The target was a cold shock domain-containing protein from Sphingomonadales.

Target sequence: MAHGSILWFDSARGFGFIRPDMGPKDVFMHASALVDGEADPLEPGVKVEFELVQAGDGRLTAQHVLLLEKPQGRKRAARR

Starting nanobody, numbered sequentially along the chain: QLQLVESGGGLVQAGGSMRLSCAASGTLDIIEMGWHRQAPGKQRELVAKIIRDIASYDDSVKGRFTISRDNTKNTVYLQMNSLKVEDTAVYYCAATVWDGTLKDYWGQGTQVTVSS

Predicted structure:
């Protein structure tokens, strides 16, 4: 599992890129890779966890993308 | 740089079929390929696009047009069935590349004329 942040995401186009915490290259992400599916909006800087995989065409792609910070509920008081 | 070479346009009778092809050369990082069209006096509009293997269509062509991509040849196709006079336009191939900046490339266009 890798970590990074949303570099940008274009909802009209349905894709974007993740700036990984480690490594020199940004990682492609299609909207369908989001675990929650409907986690909009994906603002630049949002922290993510993802599986880094090599696509069939040899390019690096993010899979199983999870947002690590929930909107409005980032305080630990929301935990039980 | 990226070069897009379109083929397959021409004249067809309403109800007929036509297949457009667009081959891309000289790039490793094509994210999206697609087709736009422009009829006389109208703005260019998206017809179909494919991101990896995920296709989407304008409502006016759903069920009649099919976009597909041959990743081994870096080529996109548009199969157009049940053509209508309203489909008459110049059809442009487009590709989007990411190399740290989003860049869009366009083909020269191919005329599709649907006669009644």
């Amino acid at each position: 599992m890798a970590h990074g942040s949303i570099l940008w995401f274009d909802s009209a186009r349905g894709f974007g890129f993740i700036r990984p915490d480690m490594g020199p290259k940004d990682v492609f992400m299609h909207a369908s890779a989001l675990v929650d599916g409907e986690a909009d909006p994906l603002e630049p800087g949002v922290k993510v966890e993802f599986e880094l995989v090599q696509a069939g065409d040899g390019r690096l792609t993010a899979q199983h993308v999870l947002l690590l910070e929930k909107p409005q509920g980032r305080k630990r008081a929301a935990r039980r | 740089q990226l070069q897009l070479v379109e083929s397959g346009g021409g004249l067809v009778q309403a109800g007929g079929s036509m297949r457009l092809s667009c081959a891309a050369s000289g790039t490793l990082d094509i994210i999206e390929m697609g087709w736009h069209r422009q009829a006389p006096g109208k703005q260019r509009e998206l017809v179909a696009k494919i991101i990896r293997d995920i296709a989407s269509y304008d409502d006016s062509v759903k069920g009649r047009f099919t976009i597909s991509r041959d990743n081994t040849k870096n080529t996109v196709y548009l199969q157009m069935n049940s053509l209508k006079v309203e489909d008459t336009a110049v059809y442009y191939c487009a590709a989007t590349v990411w190399d740290g900046t989003l860049k869009d490339y366009w083909g020269q266009g191919t005329q599709v004329t649907v006669s009644s």

All the structures and outcomes here were computed with a structural model, and none has been verified by measurement.

The first variant carried I51→V, in the binder's CDR2, and was predicted to be neutral. Isoleucine had rested against the target's F15, F28 and H30. The shorter valine kept the phenylalanines but no longer reached H30, which suggested that this contact mattered little. The starting sequence remained the working design.

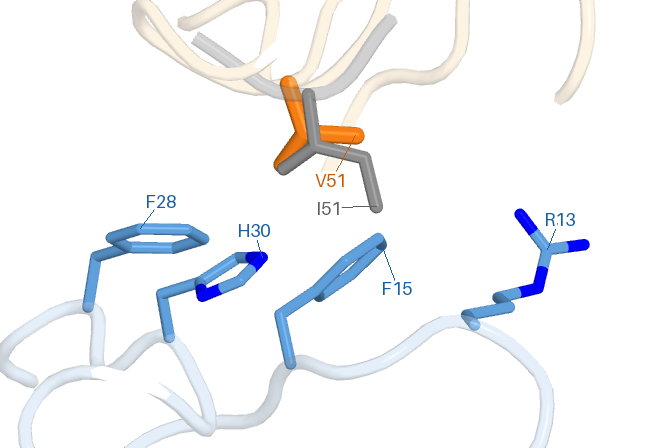
I51→V, with the old side chain in gray, the new one in orange, and target residues R13, F15, F28 and H30 in blue. Here and below, any dashes link polar atoms that lie close in one sampled model; only those that persist from model to model count as bonds in the text.

With L102→I, in CDR3, the modelled interaction stayed about the same. Both isomers lay against the target's W8, which seemed to accept either branching pattern. Leucine was kept.

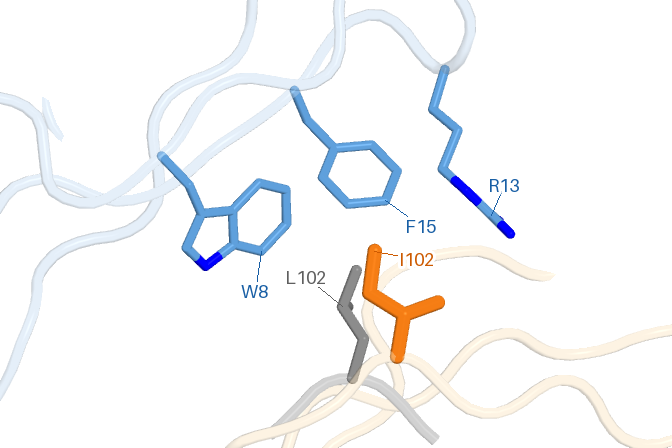
L102→I beside the target's W8, R13 and F15.

In CDR1, I31→R was strongly disfavored by the calculation. Isoleucine had sat on a cluster of target rings, F15, F17 and F28, whereas the arginine variant could not be placed reliably. Burying a charge on that nonpolar surface was probably too costly.

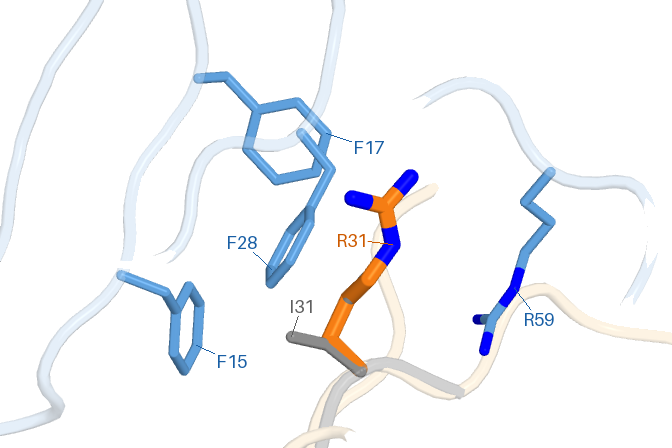
I31→R overlaid on the earlier design's pose, with target residues F15, F17, F28 and R59.

The double substitution I31→W/R52→W was expected to give a much stronger binder. W31 kept the target's F17 and F28, gave up F15, and reached R59 and T61. In CDR2, R52 had hydrogen-bonded to the target's T61, but had also held a positive charge next to its R59. W52 lost that bond and that repulsion, and settled against F28, A55, R59 and T61. Broad indole rings suit both phenylalanines and the flat end of an arginine, although this comparison could not divide the credit. The variant became the working design.

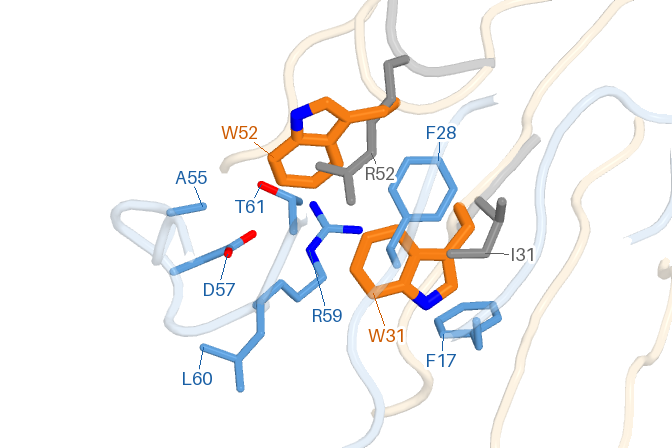
I31→W/R52→W among target residues F17, F28, A55, D57, R59, L60 and T61.

W98→I, in CDR3, made that design far less likely to bind, by the model. Tryptophan had covered the target's L7, W8 and F17 and formed a hydrogen bond to D26. With isoleucine, no dependable binding arrangement emerged, perhaps because it offered neither the broad ring nor a side-chain hydrogen bond donor.

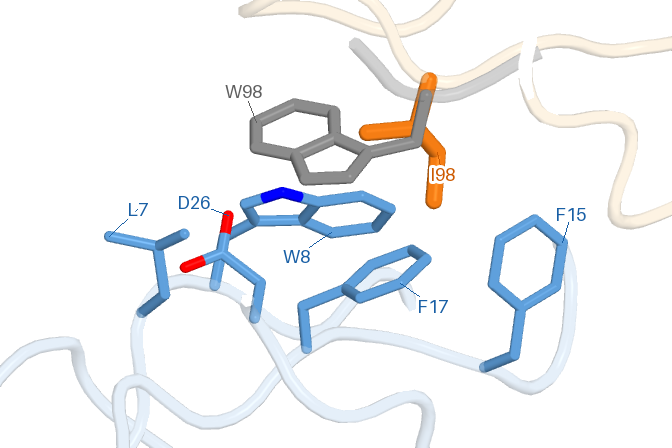
W98→I overlaid on the earlier design's pose, with target residues L7, W8, F15, F17 and D26.

Next came W52→D/D104→E, predicted to be highly deleterious. Aspartate at 52 retained only the target's F28, and made no salt bridge with nearby R59 despite its opposite charge. In CDR3, D104 had paired with the target's R13, but the longer glutamate found no lasting partner. Either loss, or both, could have been responsible.

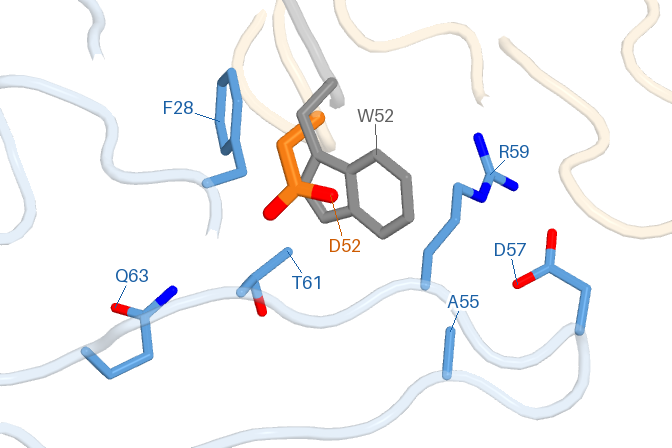
W52→D with target residues F28, A55, D57, R59, T61 and Q63.

The modelled interaction got weaker with K49→L, in CDR2. Lysine had only grazed the target's A12 and R13, and leucine made no persistent contact. So faint a change at the interface did not readily explain the result.

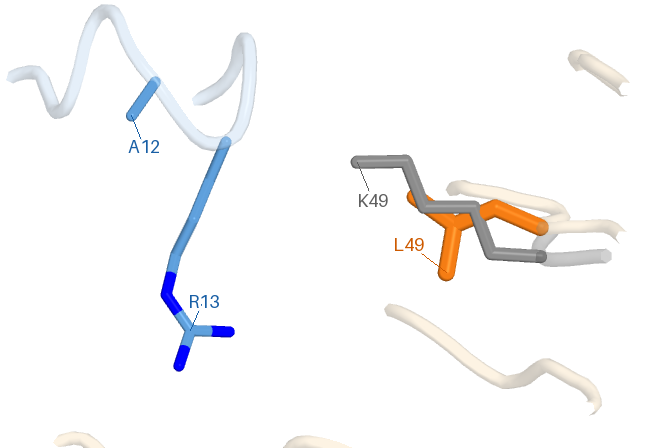
K49→L near the target's A12 and R13.

The calculation strongly disfavored E32→Y/K49→E. In CDR1, E32 had formed a salt bridge with the target's R13 and leaned on its F15. Tyrosine merely brushed R13, as did the new glutamate at 49, and the binder's L102 lost the contact it had with R13 in the working design. The broken salt bridge was a plausible cause, but the pair left the two effects entangled.

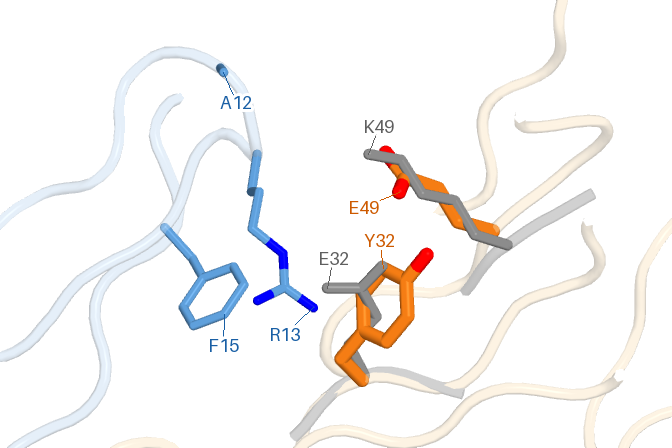
E32→Y/K49→E with target residues A12, R13 and F15.

The variant I51→F/L102→K was expected to be a much weaker binder. I51 had fitted against the target's F15, F28 and H30, and L102 against its W8, R13 and F15. Afterwards the model could not position the nanobody with confidence. Crowding by the larger ring, or a positive lysine beside R13, might have been to blame.

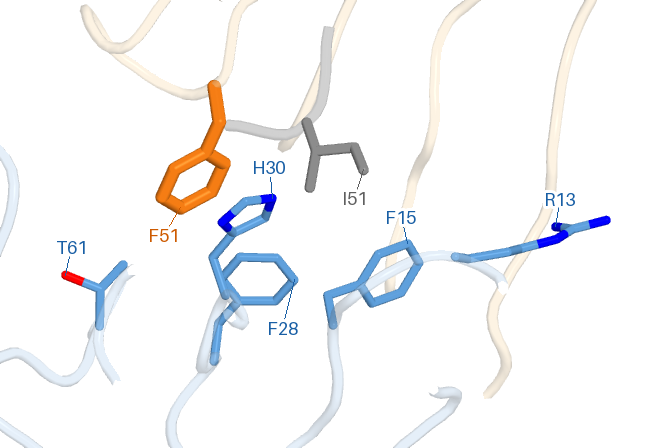
I51→F with target residues R13, F15, F28, H30 and T61.

On its own, E32→Y was predicted to be strongly deleterious. Tyrosine still touched the target's F15, but the salt bridge to R13 disappeared, along with the hydrogen bond from the binder's T96 to that arginine. This substitution was therefore enough for a large penalty without any change at 49.

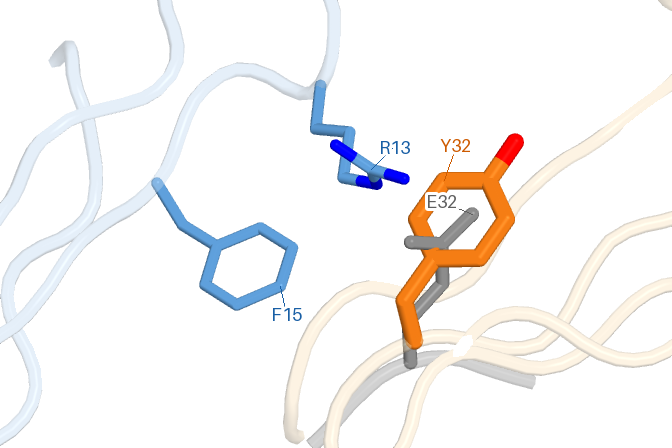
E32→Y beside the target's R13 and F15.

At the same position, E32→I made the modelled interaction much weaker. Isoleucine also kept the target's F15 and lost the salt bridge, and this time the binder's T96, L102 and D104 all let go of R13. Together, the two uncharged replacements suggested that the glutamate held this target arginine in place for its other partners.

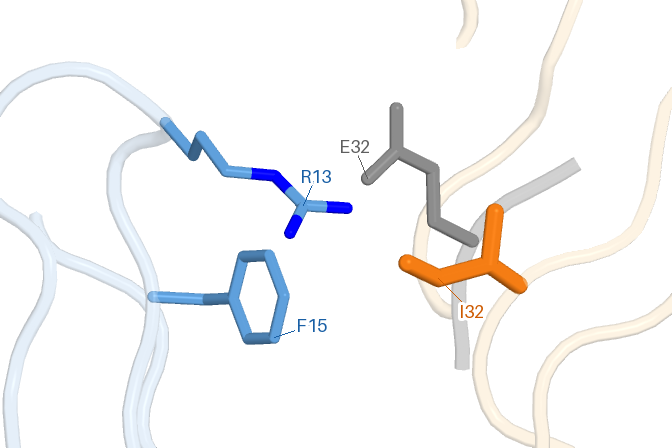
E32→I beside the target's R13 and F15.

With K49→Y, the nanobody was much less likely to bind, according to the model. The lysine's glancing contact with the target's A12 and R13 vanished, and the binder's L102 came away from R13. Since leucine had also fared poorly here, lysine may have helped to organize the neighboring binder side chains, but the direct contacts left the reason unclear.

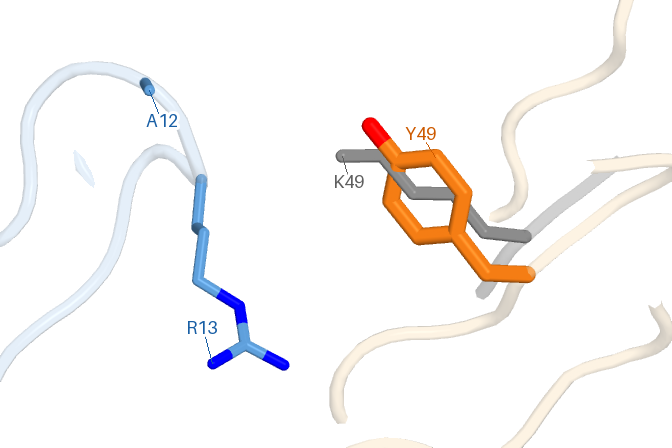
K49→Y near the target's A12 and R13.

The substitution I51→R was heavily disfavored by the calculation. Where isoleucine had nestled against the target's F15, F28 and H30, arginine yielded no convincing complex. Given that valine had been tolerated, the site appeared to suit a compact, nonpolar side chain.

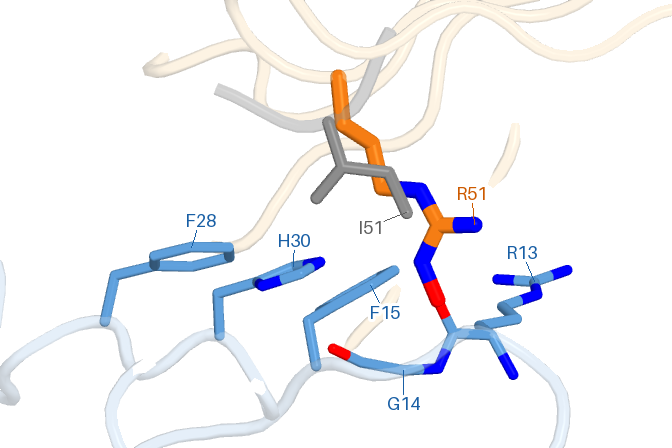
I51→R with target residues R13, G14, F15, F28 and H30.

Back in CDR1, W31→V was expected to produce a far weaker binder. Valine touched the target's F15, F17 and F28, like the original isoleucine, but did not reach R59 or T61. The binder's D29 and the backbone of I30 also released R59, and E32 lost its salt bridge to R13. New hydrogen bonds, from the binder's W52 and N71 to the target's T61 and D57 respectively, did not compensate. W31 thus mattered even with W52 present, possibly because its bulk seated the whole loop.

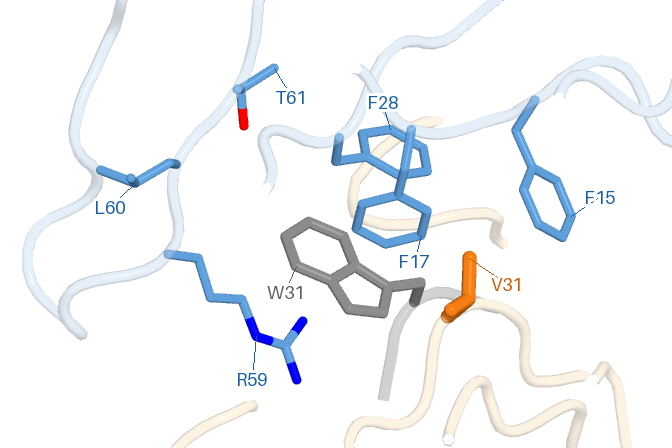
W31→V among target residues F15, F17, F28, R59, L60 and T61.

For D104→Y, the modelled interaction weakened sharply. Tyrosine lay against the target's R13 in place of the aspartate's salt bridge, and the binder's L102 lost touch with that arginine. A ring was apparently a poor replacement for a well-placed negative charge.

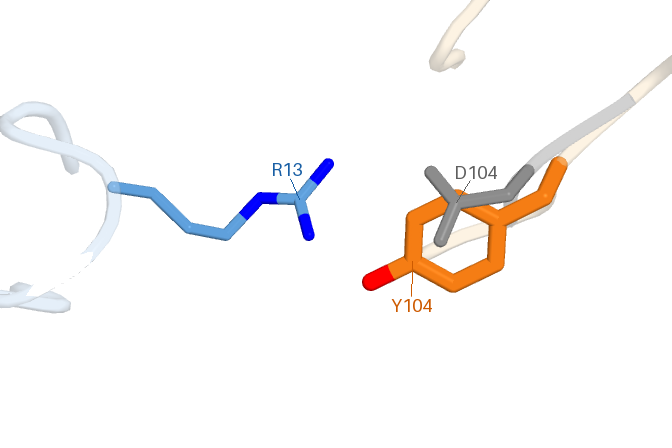
D104→Y beside the target's R13.

L28→G, in CDR1, was predicted to be beneficial. Neither leucine nor glycine made a sustained contact with the target, so the contacts offered no explanation. Glycine permits backbone angles that other residues resist, and may have eased the loop carrying W31 and E32. The substitution joined the working design.

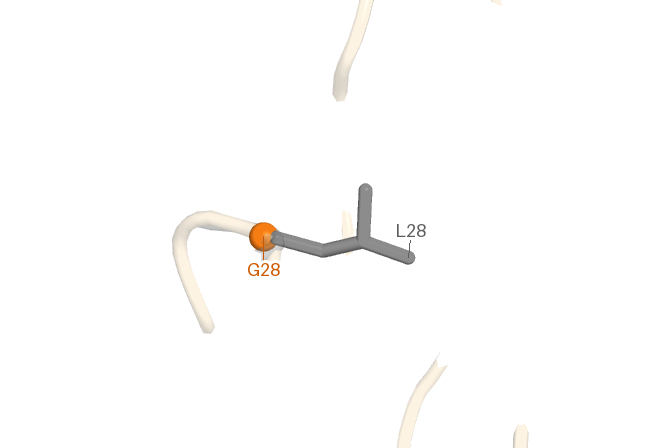
L28→G, with no target residue close enough to be drawn.

The best design overall therefore carried L28→G/I31→W/R52→W. The calculation favored it over the starting nanobody by a wide margin, although confidence in its predicted interface was only moderate.

Final sequence: QLQLVESGGGLVQAGGSMRLSCAASGTGDIWEMGWHRQAPGKQRELVAKIIWDIASYDDSVKGRFTISRDNTKNTVYLQMNSLKVEDTAVYYCAATVWDGTLKDYWGQGTQVTVSS

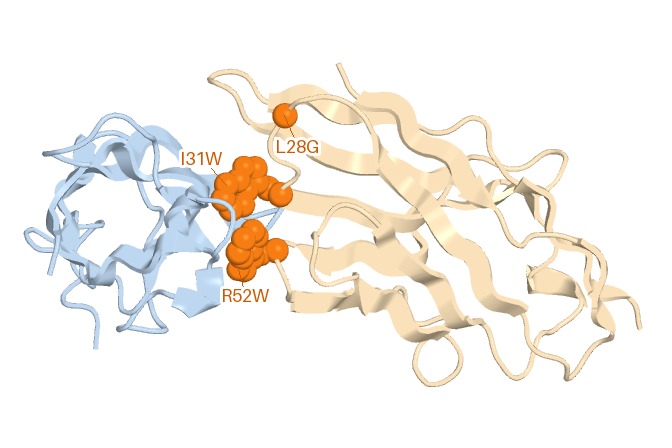
The whole final complex, with the target in pale blue, the binder in pale orange, and side chains that differ from the start as orange spheres.

So what did this target want from a binder? The predictions favored broad nonpolar cover for its exposed aromatic face. That meant tryptophans at binder positions 31 and 52 around the target's F28, R59 and T61, with the clearer evidence for 31, and another at 98 over L7, W8 and F17. Aliphatic side chains filled in beside them: isoleucine or valine at 51, and leucine or isoleucine at 102.

The predictions also favored negative charge around the target's R13, supplied by the binder's E32 and D104 and accompanied by a hydrogen bond from T96. Lysine at 49 and glycine at 28 were preferred for less evident reasons. The changes to avoid, by the model, were putting arginine at 31 or 51, shrinking the tryptophans at 31 or 98, and trading either acid beside R13 for an uncharged side chain.